The target is the uncharacterized protein Spy1535 from Streptococcus pyogenes serotype M6.

Target sequence: MTTEYIGEIVISPRVLEVITGIATTQVEGVHSLHNKKMADSFNKASLGKGVYLQTEEDGSVTADIYVYLQYGVKVPTVSMNIQKTVKSAVYDMAEVPISAVNIHVEGIVAEKTPKPDLKSLFDEDFLDD

Starting minibinder sequence: SEASKIFLEVLSAVVENGGKVSEDDALKYLEDNEKAASSPKEKAKFAMFKELLKEAFDFLANN

Backbone model:
């Protein structure tokens, strides 16, 4: 897969997994990614860190994200926020449209997660001119 | 944006070359670009990308 503007830079699935993973953990209500070794390591391209990307026949990309959420959150709301944030981050940074983001909630954790505030990098206005 | 393209180049090198790209070298590359950027807005983008790069190294190191 070649990103037109970047010229000769090829965006690998692993790079997209990193972007997706970081974007997911920045969403309010997300505790962590479920770092599950999948028995399905079908192409060895995956980092195995809870984010799994597939390229569909039409060239579109689908993401499956496995998360733990913080106690007290509204699961549908957090899930939709993850989907929105991931789609925006991946498109803004790599110009790759993700057609579907499937959120798999693996559990709820009553633990605080102090993270740097990187949410401004995922705002569409900040990354666009 | 230009900053985003530079960040993506750095991240690609980190991801595809594993332990051959040091965090210090990657951060210095972004810092040099931050200093060379002509606008405060682009400088701010590089500053945030340096923090994002630190998160990327943590992501890659954790299982």

Every structure here is computed, and every statement about binding rests on a predicted interface score rather than a measurement.

The first step swaps binder Glu16 to Leu and Leu60 to Glu, and the result is far inferior by the score. Originally, Glu16 hydrogen-bonds to target Ser12, while Leu60 rests against target Val18 and Leu47. The variant cannot be placed reliably, so either the missing polar group or a charge on a greasy patch could be responsible. The starting design remains the template, the running best on which each step builds.

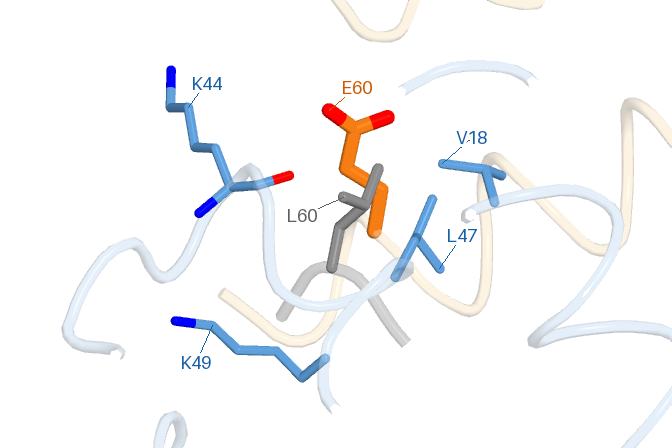
Binder Leu60 to Glu, with the old side chain in gray, the new one in orange, and target Val18, Lys44, Leu47 and Lys49 in blue. Throughout, dashed lines are the polar contacts of just the one model drawn; only those that persist from model to model count as bonds in the text.

Pairing Glu16 to Leu with Phe59 to Arg is expected to reduce affinity sharply, again without a dependable pose. In the template, binder Phe59 lies against target Val18, Gly21, Leu33 and Lys49, a mostly nonpolar surface that probably suits arginine poorly. Since both steps share Leu16, neither isolates a cause.

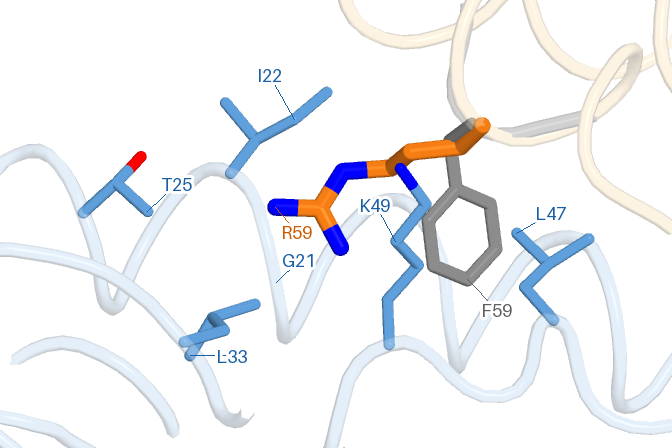
Phe59 to Arg, with the old binder laid onto the new pose, near target Gly21, Ile22, Leu33 and Lys49.

Swapping Leu52 to Phe leaves predicted binding about the same. The ring keeps leucine's contacts with target Ile22 and Met93 and exchanges target Leu121 for Ile19. As the pose shifts, binder Lys5 forms a salt bridge with target Glu8, but binder Leu11 and Leu60 leave target Val18. Gains and losses may cancel, and the swap is set aside.

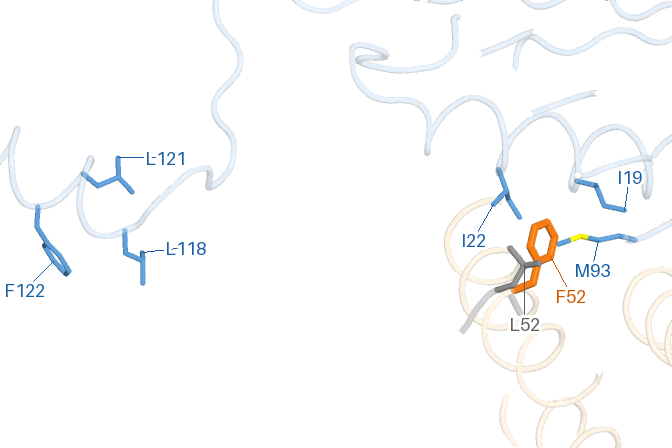
Leu52 to Phe among target Ile19, Ile22, Met93 and Leu121.

With Phe59 to Val and Asn62 to Asp, the binder is predicted to bind much more weakly. Valine lacks the reach of the aromatic ring, whereas binder Asn62 only grazes target Asn35 and Lys49. This makes position 59 the likelier cause, although no trustworthy pose supports the inference. Both swaps are discarded.

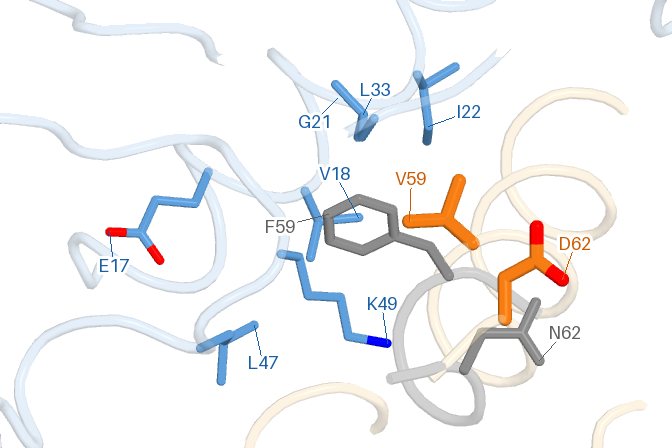
Phe59 to Val and Asn62 to Asp, with target Val18, Gly21, Leu33 and Lys49.

Ser4 to Thr together with Leu52 to Phe is slightly superior by the score and becomes the template. Where serine hardly meets the target, Thr4 in the binder's first helix touches target Ala94 and hydrogen-bonds to target Glu95. The pose shifts, binder Ser1 also bonds to that glutamate, and Phe52 again reaches target Ile19. Because Phe52 alone is neutral, threonine appears to tip the balance, perhaps by adding a methyl group while keeping a hydroxyl.

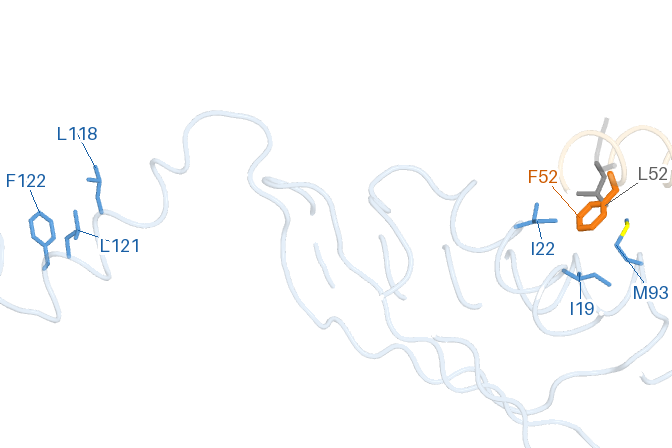
Leu52 to Phe beside target Ile19, Ile22 and Met93.

The next step, Phe49 to Tyr with Glu55 to Leu, makes no appreciable difference to the score and is not kept. Binder Leu55 settles against target Ile22, which glutamate only brushes. However, Tyr49 loses most of phenylalanine's contact with target Met93, and the hydrogen bond from binder Thr4 to target Glu95 disappears, plausibly offsetting the gain.

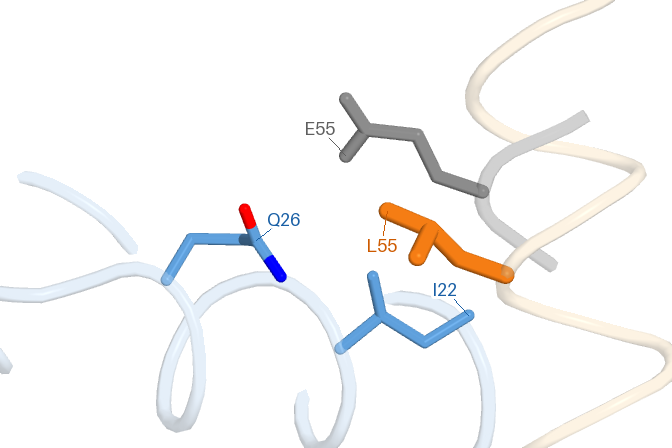
Glu55 to Leu facing target Ile22 and Gln26.

On its own, Phe59 to Val is probably inferior by the score, so the template stands. The ring spans target Val18, Gly21, Ile22 and Leu33, while valine touches only target Leu47. Glycine leaves a hollow on a helix surface, which a short, branched side chain seems unable to cover from this position.

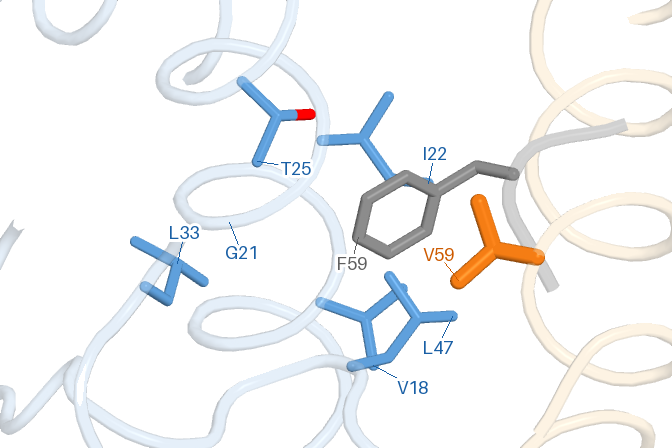
Phe59 to Val with target Val18, Gly21, Ile22, Leu33 and Leu47.

Glu55 to Leu, taken alone, is expected to enhance affinity slightly and is carried forward. From the binder's third helix, leucine lies against target Ile22 and Gln26, both of which glutamate scarcely reaches. A nonpolar side chain presumably covers the isoleucine without the cost of stripping water from a charge.

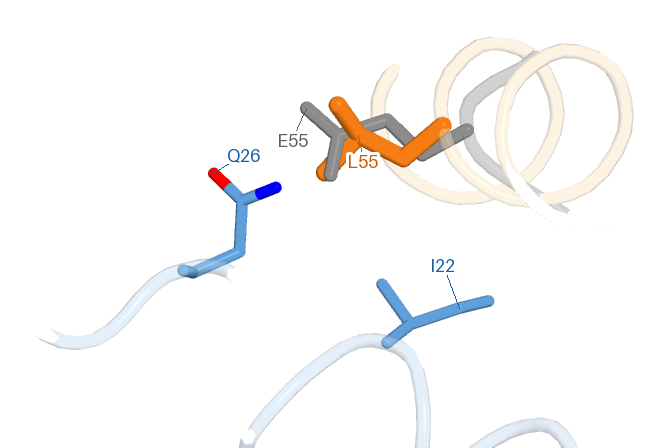
Glu55 to Leu alongside target Ile22 and Gln26.

Combining Asn17 to His, Ser22 to Pro and Phe49 to Tyr gives a design predicted to bind a little more weakly, and it is dropped. Binder positions 17 and 22 have no lasting target contact before or after, and either ring at 49 meets target Met93. The added hydroxyl may be unwelcome there, but the contacts do not settle the cause.

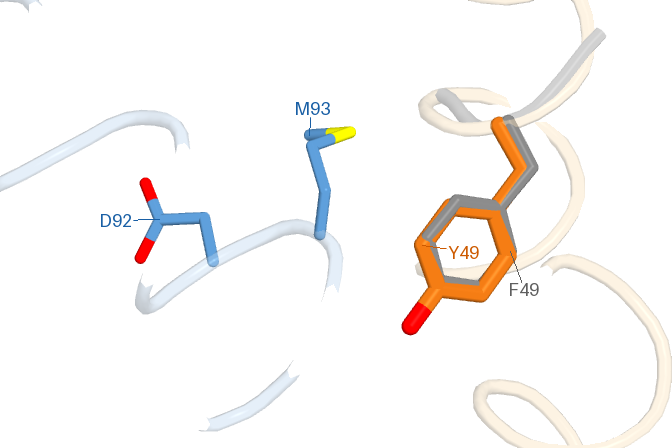
Phe49 to Tyr near target Asp92 and Met93.

Phe59 to Tyr scores level with the template, which is retained. Both rings cover target Val18, Gly21, Ile22 and Leu33, suggesting that the aromatic surface matters here and the hydroxyl is merely tolerated.

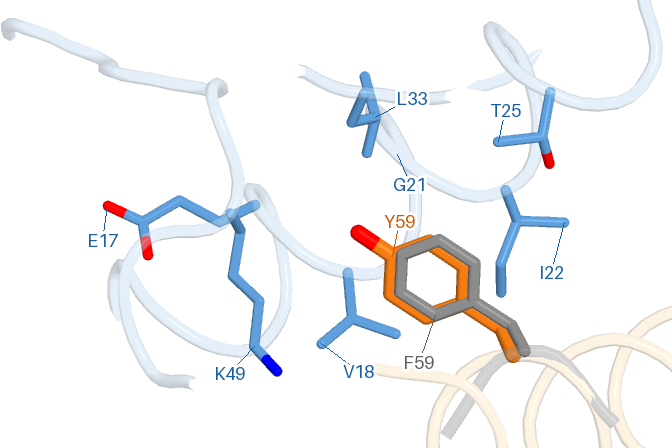
Phe59 to Tyr against target Val18, Gly21, Ile22 and Leu33.

Swapping Ser39 to Asp and Phe52 to Leu is expected to reduce affinity, and neither is adopted. Binder position 39, in a loop, makes no stable contact in either form. Leu52 retains target Met93 but gives up target Ile19 and Ile22, and binder Thr4 loses its bond to target Glu95. The template may now depend on the larger ring, although an effect of the aspartate cannot be excluded.

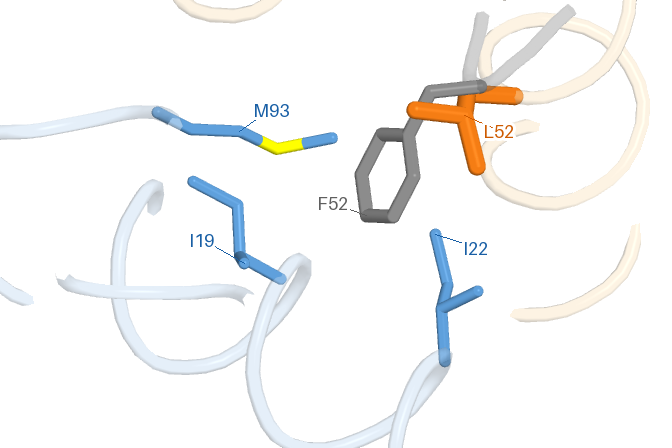
Phe52 to Leu with target Ile19, Ile22 and Met93.

After Thr4 to Ile and Lys5 to Val, predicted affinity is essentially unchanged, and so the template stays. Ile4 still touches target Glu95 but has no hydroxyl to bond with it, and Val5 meets target Ile9 as lysine does. New backbone hydrogen bonds to target Lys49 and Asn35 may compensate.

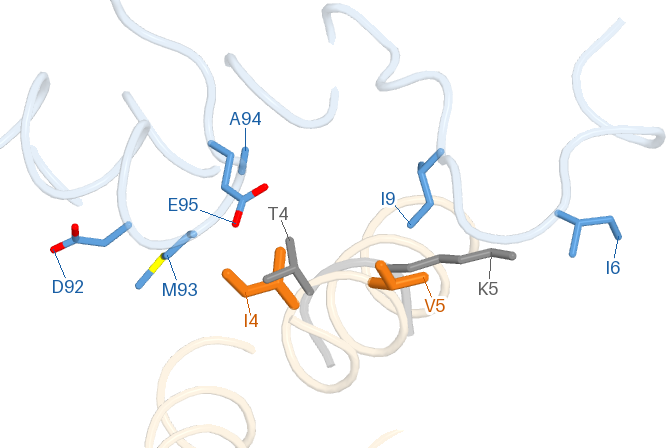
Thr4 to Ile and Lys5 to Val near target Ile9, Ala94 and Glu95.

A step combining Leu11 to Phe, Ser12 to Glu and Tyr29 to Ile yields a binder predicted to bind slightly more tightly, and all three enter the template. Phe11 keeps target Val15 and Ile19 and extends to target Val18 and Ile22. Glu12 leans on target Val15, which serine only skims, while binder position 29 stays outside the interface. Fuller coverage of the nonpolar helix face is a reasonable explanation, though no swap is tested separately.

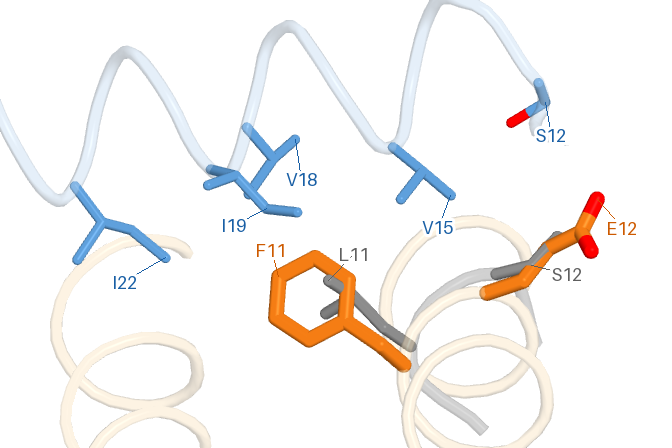
Leu11 to Phe and Ser12 to Glu over target Val15, Val18, Ile19 and Ile22.

Glu16 to Trp is inferior by the score and is rejected. Glutamate sits loosely beside target Ser12 and Arg14. Tryptophan lies against that arginine, but binder Val15 loses its own contact with it and binder Phe11 leaves target Ile22. The bulky ring may disturb its neighbours, and it also removes a charge complementary to arginine.

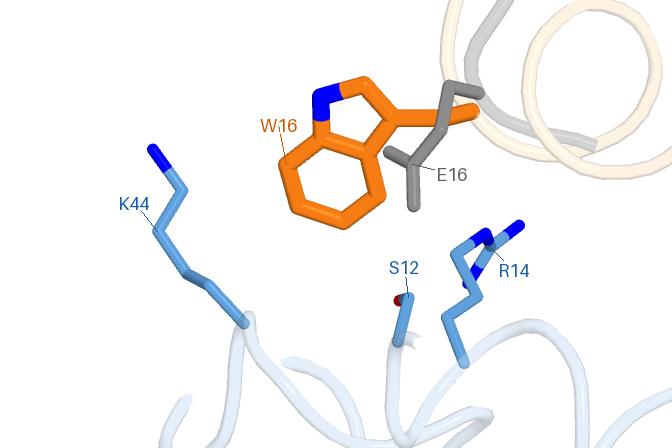
Glu16 to Trp beside target Ser12, Arg14 and Lys44.

For Glu51 to Asp, the score is about the same and the template is kept. Neither acid steadily engages the target, and the new contacts between the binder's first helix and target Ile6 and Gly7 bring no evident benefit.

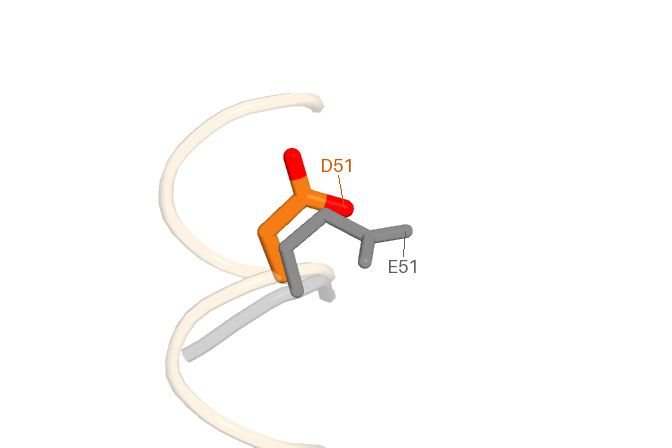
Glu51 to Asp, with no target residue near enough to be drawn.

Lys5 to Trp is expected to enhance affinity a little and joins the template. Lysine at this stage makes only glancing contact with target Glu8 and Ile9, whereas tryptophan rests on the isoleucine. Its broad ring probably shields this nonpolar loop residue more fully than lysine or the valine tried earlier.

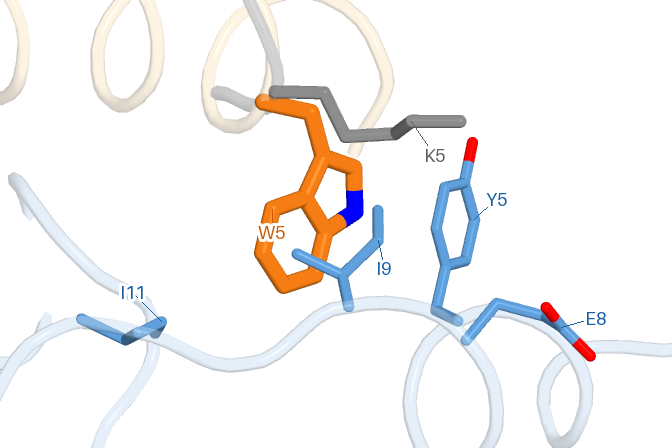
Lys5 to Trp among target Tyr5, Glu8, Ile9 and Ile11.

With Ala3 to Pro, Glu42 to Asp and Phe59 to Tyr, the design is predicted to bind more tightly and becomes the template. Binder positions 3 and 42 make no persistent target contact before or after, and Tyr59 covers the same target residues as phenylalanine. The contacts therefore leave the gain unexplained. Tyr59 alone is neutral on an earlier template, so an indirect effect, such as proline shaping the start of the first helix, is possible but untested.

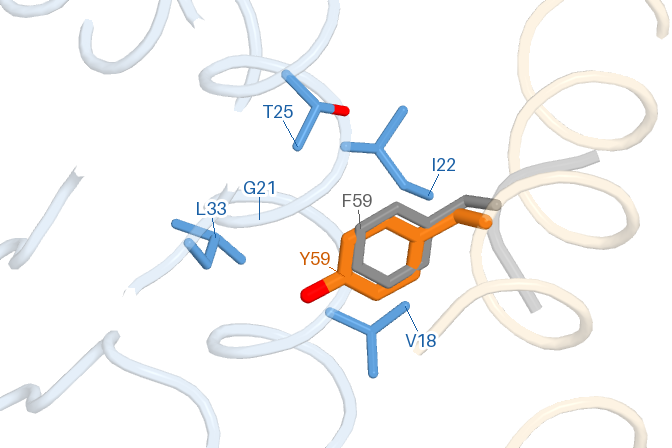
Phe59 to Tyr with target Val18, Gly21, Ile22, Thr25 and Leu33.

This design is the best overall, far superior to the start by the score, and its interface is modelled with confidence.

Final sequence: SEPTWIFLEVFEAVVENGGKVSEDDALKILEDNEKAASSPKDKAKFAMFKEFLKLAFDYLANN

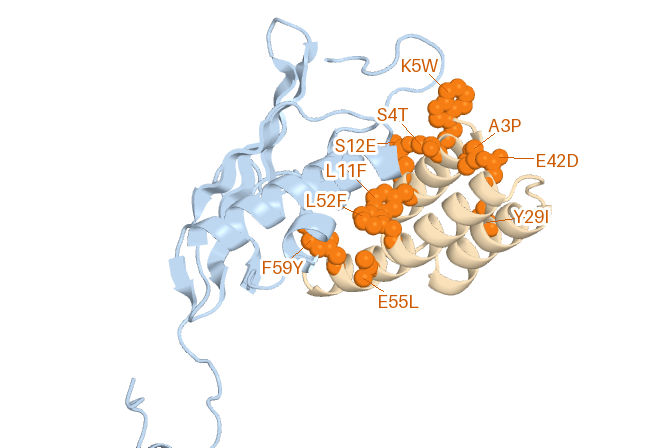
The whole final complex, with the target in pale blue, the binder in pale orange and side chains that differ from the start as orange spheres.

The predictions favor a binder that covers target Val15, Val18, Ile19, Ile22 and Met93 with large nonpolar side chains. Binder Phe11, Phe52 and Leu55 do much of this, supported by Leu60 on target Val18 and by Phe7, Met48 and Phe49 around target Met93. Binder position 59 appears to need an aromatic ring, either Phe or Tyr, over target Gly21 and Leu33. At the rim, the models prefer tryptophan at binder position 5 against target Ile9 and retain glutamate at 16 near target Ser12 and Arg14. Threonine at binder position 4 suits target Glu95, although its hydrogen bond seems dispensable.

The predictions argue against a small or charged residue at binder position 59 and a bulky hydrophobic one at 16. On the less certain evidence of combined swaps, they also disfavor a charge at 60, tyrosine at 49, and a return to leucine at 52 once the surrounding interface has changed.